Reading the interface of a minibinder for a viral capsid protein

The target is a capsid protein, or possibly one domain of it, from the unclassified RNA viruses ShiM-2016.

Target sequence: MSTFSSLVIGSNTFIPTAPGYYSLSTRGFSDPRNQIKISGGKFNAKTGRVTAAVSRLWETDVTVAGLPVRSAAEVAIIMTLGRGITATNADVLLSDLNTLLDPARLDQILQGGF

Starting design: FSEEFMEEMLEDMLEFFREVMIDVDEGTEEGRRKFEEAREYIRENIREFAEQNSPDGALIVIIIYLN

Predicted starting complex, target first:
């Protein structure tokens, strides 16, 4: 059973379609996939850490050499947090990375910049 | 960090990678390749993390696939 009834991100709404899976509300079942997966956190007593993950999948149909091809982009964020790390702390880290990766800087990094 | 501690971190993160990454099917060669690449990438991130952080720190790994 999914924890959230829907996910609103910008102008998009994703609705649950299976445990932990959320699909764009306007997607027909024959359309390319556009979805979010959430894997809820699990505590490991051996390490004192909680691990969790989320992912975003965006498929689109493109033309390659005159032929239709279903292309996909998928991003996964995997987090492992030690004792005393709060959700607010984790959010700061993610926000900092999002701010870092503006399009111009992302392009430089993808070309091997550091 | 002991090797055992880092291996526990690796196994936890791989379990979640396998669960959250859509279309990673280890029954196919492409799926096995994706998984092995992720394993090595995550292992390297854990080693760097262990060099610069305490066992109570935060590690966030971002993996992107384009095809």
């Amino acid at each position: 059973m999914s924890t959230f009834s829907s996910l609103v991100i910008g102008s998009n709404t994703f609705i649950p379609t299976a445990p932990g899976y959320y699909s764009l509300s306007t997607r027909g079942f024959s359309d390319p996939r556009n979805q979010i997966k959430i894997s809820g956190g699990k505590f490991n007593a051996k390490t004192g850490r909680v691990t969790a993950a989320v992912s975003r999948l965006w498929e689109t149909d493109v033309t390659v050499a005159g032929l239709p091809v279903r292309s996909a982009a998928e991003v996964a964020i995997i987090m492992t947090l030690g004792r005393g790390i709060t959700a607010t702390n984790a959010d700061v880290l993610l926000s900092d990375l999002n701010t870092l990766l503006d399009p111009a800087r992302l392009d430089q990094i993808l070309q091997g910049g550091f | 960090f002991s090797e055992e501690f880092m291996e526990e971190m690796l196994e936890d993160m791989l379990e979640f990678f396998r669960e959250v990454m859509i279309d990673v099917d280890e029954g196919t060669e492409e799926g096995r390749r994706k998984f092995e690449e992720a394993r090595e990438y995550i292992r390297e991130n854990i080693r760097e993390f262990a060099e610069q952080n305490s066992p109570d720190g935060a590690l966030i790994v971002i993996i992107i696939y384009l095809n």

The starting design has 67 residues. Its first helix lies across the target's sheet, followed by a loop at binder positions 21 to 23. Its C-terminal strand pairs, backbone to backbone, with the target strand around Glu74 to Thr80. All structures and binding changes here come from a prediction model's assessment of each interface, not from experiment. Each variant is built on the best design so far, called the template.

Variant 1. F5Y alters a first-helix residue resting on the target's Thr47 and Arg49, and D23Y replaces a loop aspartate salt-bridged to the target's Arg33. In predicted binding, the pair makes the binder far inferior to the template. The model cannot place it reliably. Losing the salt bridge may matter, though the added hydroxyl at position 5 could too.

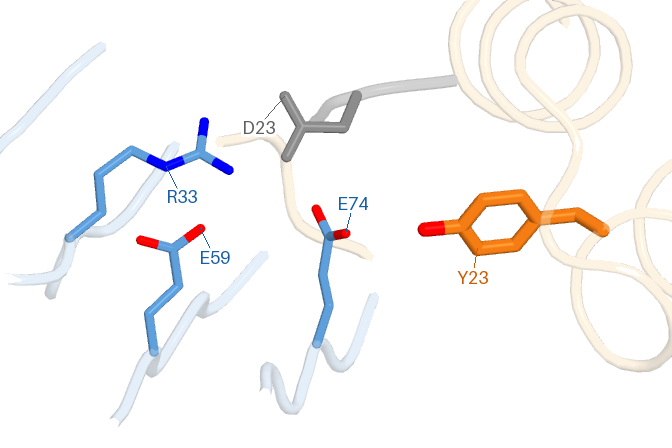
D23Y overlaid on the template's pose near target Arg33, Glu59 and Glu74, with the old side chain gray, the new one orange and target residues blue. These views use one predicted model apiece and draw its polar contacts as dashes; a bond that most other predictions lack is treated as absent in the text.

Variant 2. D12N neutralizes a helix residue hydrogen-bonded to the target's Asn44, and M21G removes a loop side chain lying on the target's Glu74 and Ala76. Carrying both, the design is predicted to be a much weaker binder than the template. No dependable pose emerges. Glycine offers no side chain for packing and may loosen the loop.

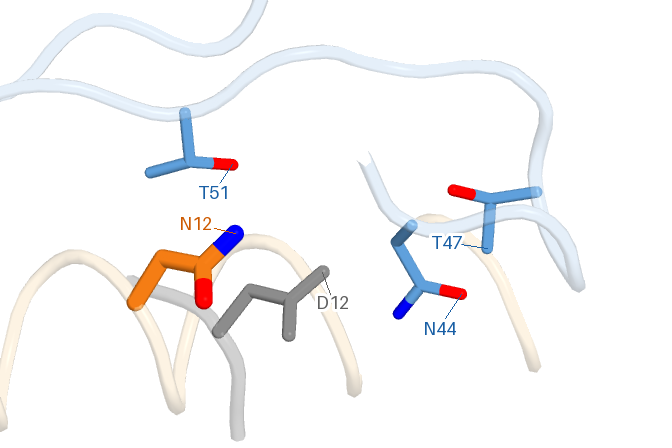
D12N overlaid on the template's pose near target Asn44, Thr47 and Thr51.

Variant 3. D23A removes the partner of the target's Arg33, while D56S changes a loop residue that only grazes the target around Arg49 and Gly82. This variant is expected to bind far less tightly than the template. Its placement is uncertain. Both replacements of binder Asp23 accompany large losses, suggesting that its charge is useful, though neither comes alone.

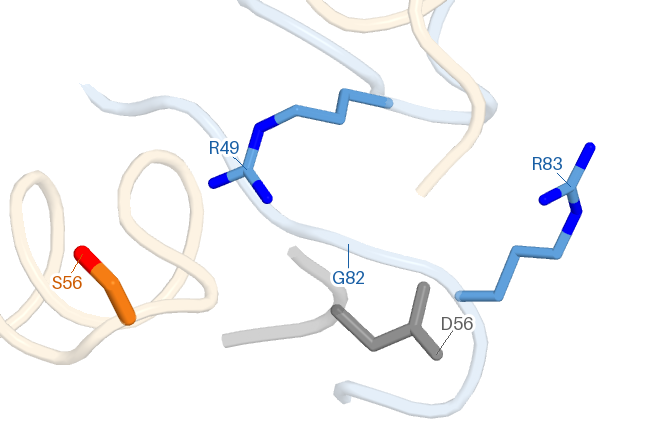
D56S overlaid on the template's pose near target Arg49, Gly82 and Arg83.

Variant 4. D12T changes the helix residue touching the target's Asn44 and Thr51, and I60L reshapes a strand residue against the target's Met79, Leu93 and Leu94. Binding drops, per the model. Thr12 keeps the hydrogen bond but no longer packs on Asn44, and Leu60 loses Leu93. Both may fit their sites less snugly.

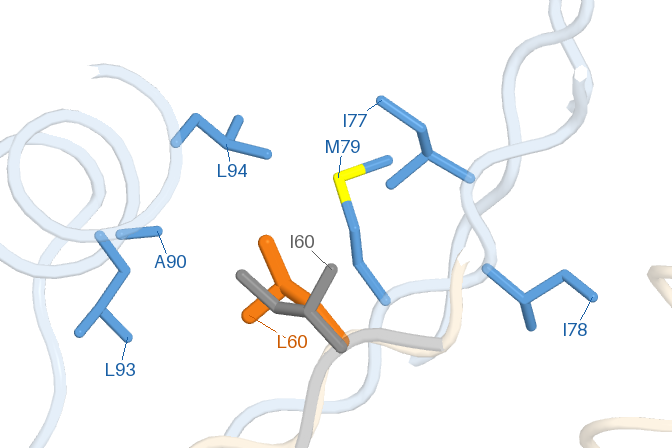
I60L with target Ile77, Met79, Leu93 and Leu94.

Variant 5. F16A removes a helix ring spread over the target's Ser39, Lys42 and Thr51 to Ala53. I22P replaces a loop residue that touches the target's Gln35 and Leu57 and bonds through its backbone to Glu74. The result is a stronger predicted hit and becomes the template. Ala16 makes little contact, Pro22 meets the target's Tyr21 and Lys37, and binder Glu19 takes over the Lys42 salt bridge from Glu15. Less bulk may let the helix settle, while proline may stiffen the loop.

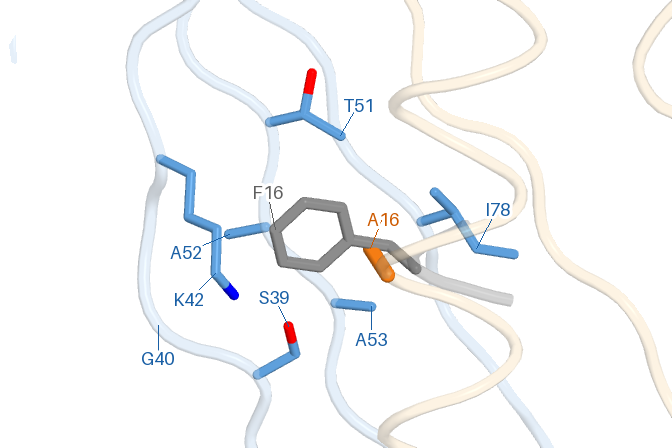
F16A with target Ser39, Lys42, Thr51 and Ala53.

Variant 6. M13I changes a helix residue on the target's Ile78 and Thr80, and I62L a strand residue on the target's Ile77. For binding, these presumably leave the design inferior to the template. Both keep their partners and Leu62 adds Val75, but binder Phe17, Val20 and Pro22 each lose a contact. The altered branching may shift the helix and loop.

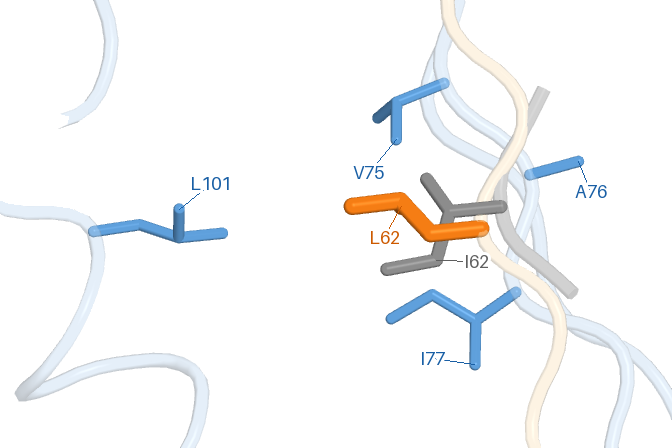
I62L with target Val75, Ala76 and Ile77.

Variant 7. F5L shrinks the ring on the target's Thr47 and Arg49, and L59E puts a charge where a strand leucine covers the target's Thr80. With these, the design is probably a weaker binder, by the model's estimate. Leu5 no longer reaches Arg49, and Glu59 keeps only its backbone pairing with Thr80. Lost nonpolar packing is a plausible cause.

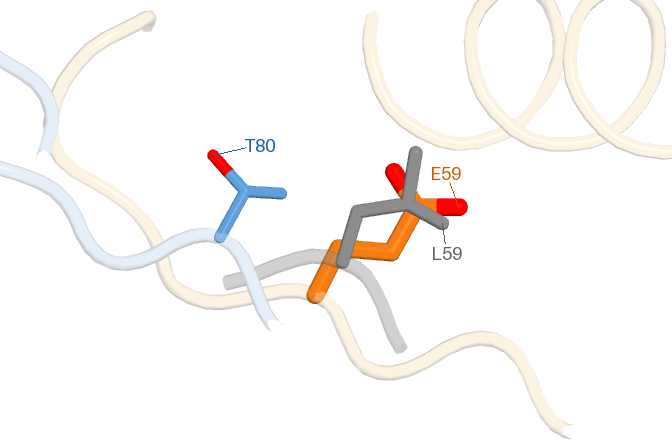
L59E beside target Thr80.

Variant 8. P55Y changes a loop residue whose backbone bonds to the target's Arg49, and I60F enlarges the strand residue now touching the target's Met79 and Leu94. The variant is predicted to bind more tightly and becomes the template. Tyr55 only brushes Arg49 here, whereas Phe60 adds the target's Ala90 and Leu93. The ring plausibly fills the hydrophobic space between target strand and helix, although its effect is not isolated.

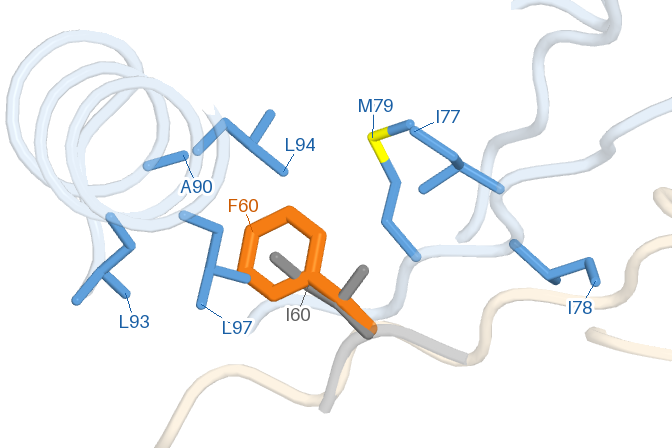
I60F with target Met79, Ala90, Leu93 and Leu94.

Variant 9. D56E lengthens the loop residue skimming the target near Gly82, and V61R changes a strand residue paired with the target's Ile78. Modelled binding falls steeply. No trustworthy pose remains. A long, charged arginine may be hard to accommodate beside that nonpolar stretch.

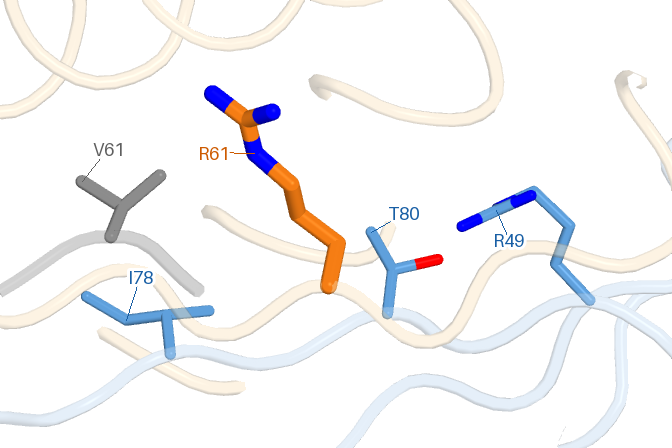
V61R overlaid on the template's pose near target Arg49, Ile78 and Thr80.

Variant 10. F1M changes the N-terminal residue, which has no lasting target contact. E8W replaces a helix glutamate that bonds to the target's Asn44, touches Thr47 and forms a salt bridge with Lys46. This is a stronger computed hit and the next template. Met1 stays clear, while Trp8 gives up both polar links and lies on Lys46 and Thr47. A broad ring against their aliphatic parts may be worth more than an exposed ion pair.

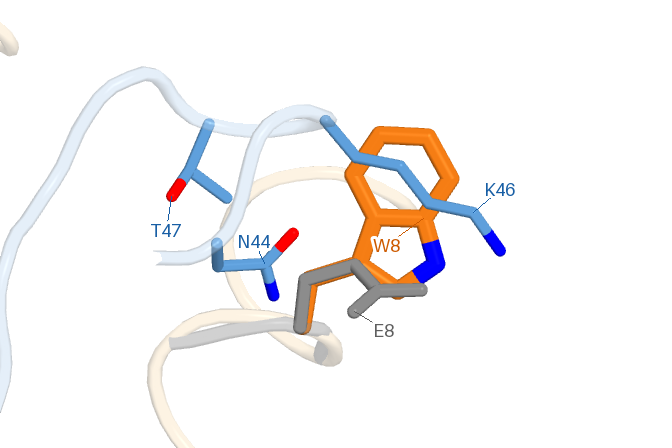
E8W with target Asn44, Lys46 and Thr47.

Variant 11. D56E again lengthens the residue near the target's Gly82, and I64G strips a strand side chain from the target's Val75. In predicted binding, the design is far inferior to the template. The model finds no convincing placement. Glycine is a poor strand former and may weaken the pairing as well as the packing.

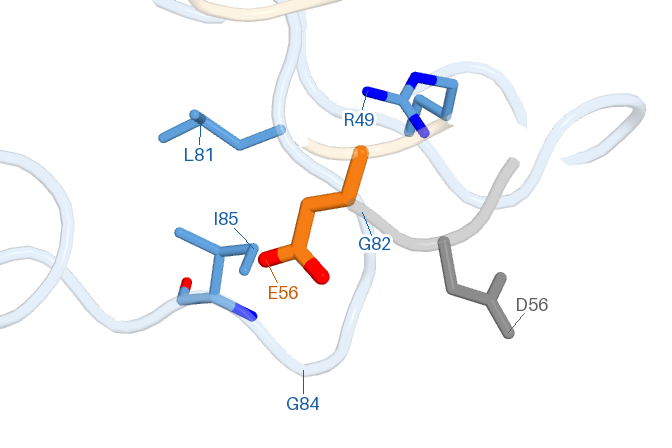
D56E overlaid on the template's pose near target Arg49, Gly82 and Ile85.

Variant 12. E15D shortens a helix residue that in this template again pairs with the target's Lys42, and A58K enlarges a strand residue against the target's Ile85. Carrying these, the binder is expected to be much weaker. Asp15 loses its salt bridge, Lys58 makes only glancing contact, and binder Phe49 and Tyr55 lose the target's Arg49. Lysine may crowd this corner or be repelled by the target's Arg49 and Arg83.

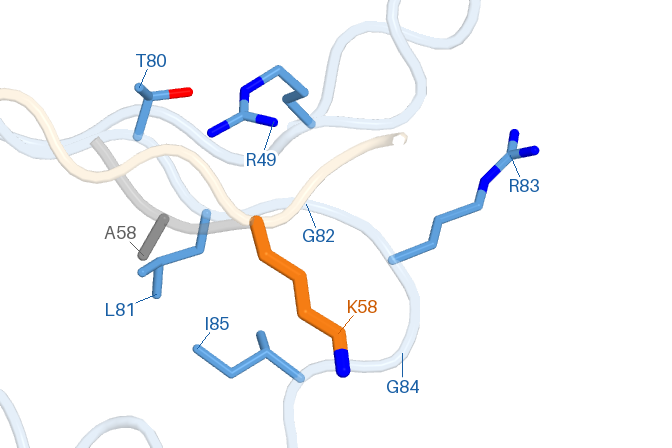
A58K with target Arg49, Arg83 and Ile85.

Variant 13. I63F enlarges a strand residue that pairs with the target's Ala76 and touches Ile78, and Y65K changes one paired with the target's Glu74. The model suggests this variant binds less tightly than the template. Those contacts all survive, though binder Pro22 leaves the target's Tyr21. The contacts do not clearly explain the loss.

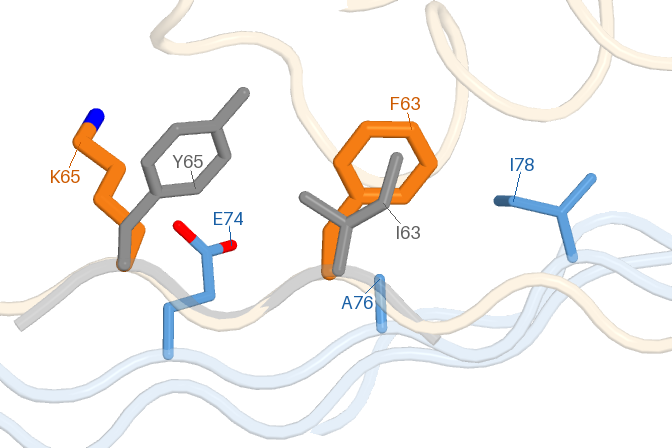
I63F and Y65K with target Glu74, Ala76 and Ile78.

Variant 14. E29P alters a second-helix residue away from the interface, alongside D56E in the loop near the target's Gly82. Binding holds steady, per the model, and the template stays. Pro29 makes no steady contact and Glu56 remains peripheral. D56E therefore seems tolerated, which points to V61R and I64G as the likely causes of the earlier losses.

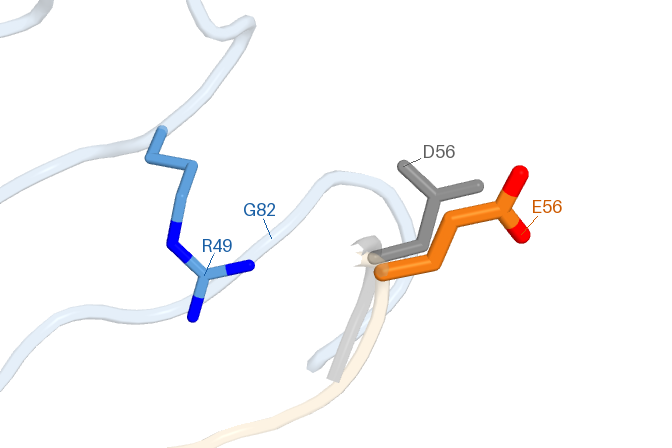
D56E with target Arg49 and Gly82.

Variant 15. P22V replaces the loop proline on the target's Tyr21 and Lys37, and L66F enlarges a strand residue on the target's Ala73. The result is a weaker predicted hit. Phe66 keeps Ala73, but Val22 loses Tyr21 and binder Met21 leaves the target's Ala76. The loop may be less well held without proline.

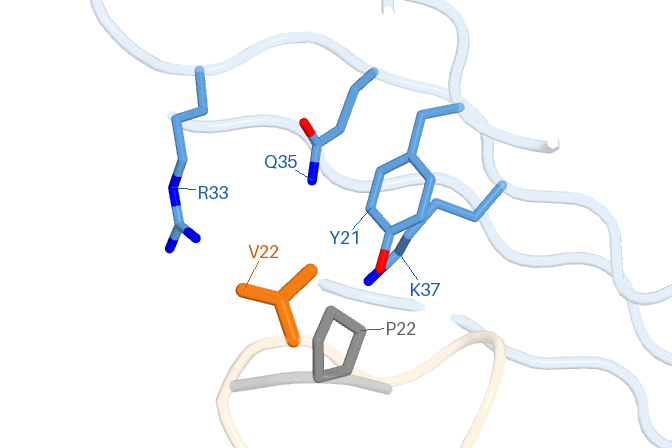
P22V with target Tyr21, Arg33, Gln35 and Lys37.

Variant 16. Y55Q changes the loop residue whose backbone, in this template, bonds to the target's Arg49, and D56Q neutralizes its lightly engaged neighbor. Predicted binding is on par with the template, which is retained. Gln55 keeps that bond, and Gln56 adds one to the backbone of the target's Arg83. Tyrosine appears dispensable, which favors Phe60 as the source of the gain in variant 8.

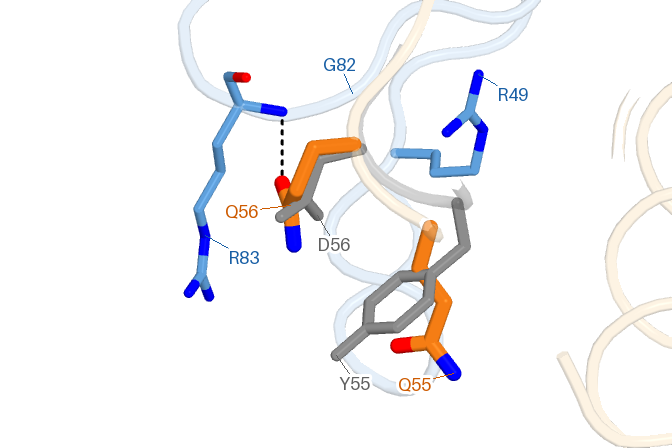
D56Q and Y55Q with target Arg49, Gly82 and Arg83.

Variant 17. E15I removes a helix salt bridge to the target's Lys42, and L66V shortens the strand residue on the target's Ala73. The design is expected to bind about as well as the template, which stays. Ile15 has no stable contact, and Val66 just grazes the target's Ala72. Neither original contact seems essential, making A58K the likelier problem in variant 12.

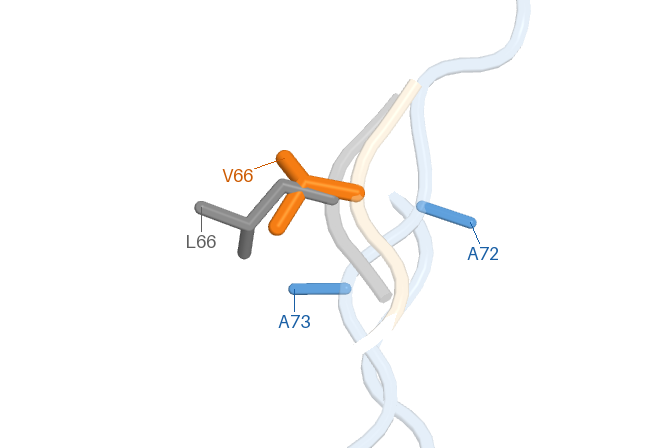
L66V with target Ala72 and Ala73.

Variant 18. W8Q replaces the helix ring on the target's Lys46 and Thr47, and P22M the loop proline on the target's Tyr21 and Lys37. This variant is modelled to bind less tightly than the template. Gln8 bonds to Asn44 but loses Lys46. Met22 keeps both partners and adds several, including Gln35 and Leu57, while binder Val20 and Met21 each lose one. The extra contacts may not repay the loss of tryptophan's surface or proline's rigidity.

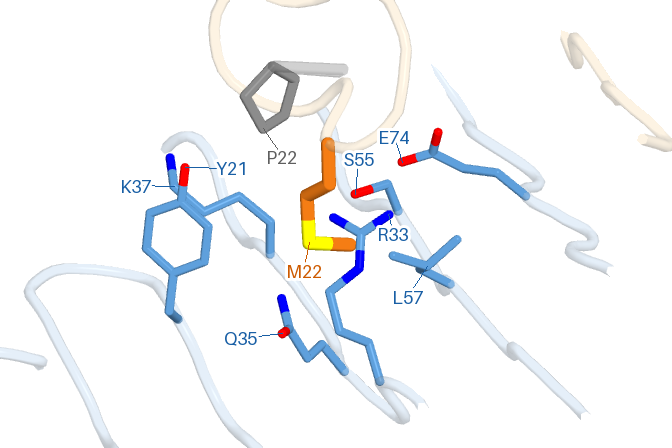
P22M with target Tyr21, Gln35, Lys37 and Leu57.

The best design overall is variant 10, carrying F1M, E8W, F16A, I22P, P55Y and I60F. It is predicted to bind far better than the starting design, with a confidently modelled interface.

Final design: MSEEFMEWMLEDMLEAFREVMPDVDEGTEEGRRKFEEAREYIRENIREFAEQNSYDGALFVIIIYLN

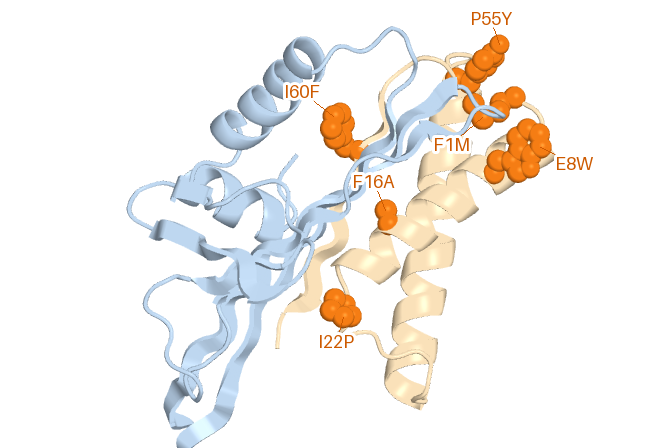
The final complex, with the target pale blue, the binder pale orange and the side chains that differ from the start as orange spheres.

The predictions favor a binder that extends the target's sheet through backbone bonds at binder positions 59, 61, 63 and 65. Along that strand they favor small Ala58 against the target's Ile85, nonpolar Leu59, Val61, Ile63 and Ile64, and aromatic Phe60 among the target's Met79, Ala90 and Leu94. On the binder's helix they favor rings at 5 and 8 over the target's Lys46, Thr47 and Arg49, with Asp12 beside the target's Asn44, Met13 on its Ile78 and a small residue at 16. In the binder's loop they favor Met21, rigid Pro22, and Asp23 facing the target's Arg33. Binder positions 15, 55, 56 and 66 look more forgiving. The changes to avoid appear to be charges at 58, 59 or 61, glycine at 21 or 64, and removal of the acid at 23. Because every substitution is tested in a pair, these preferences remain inferences.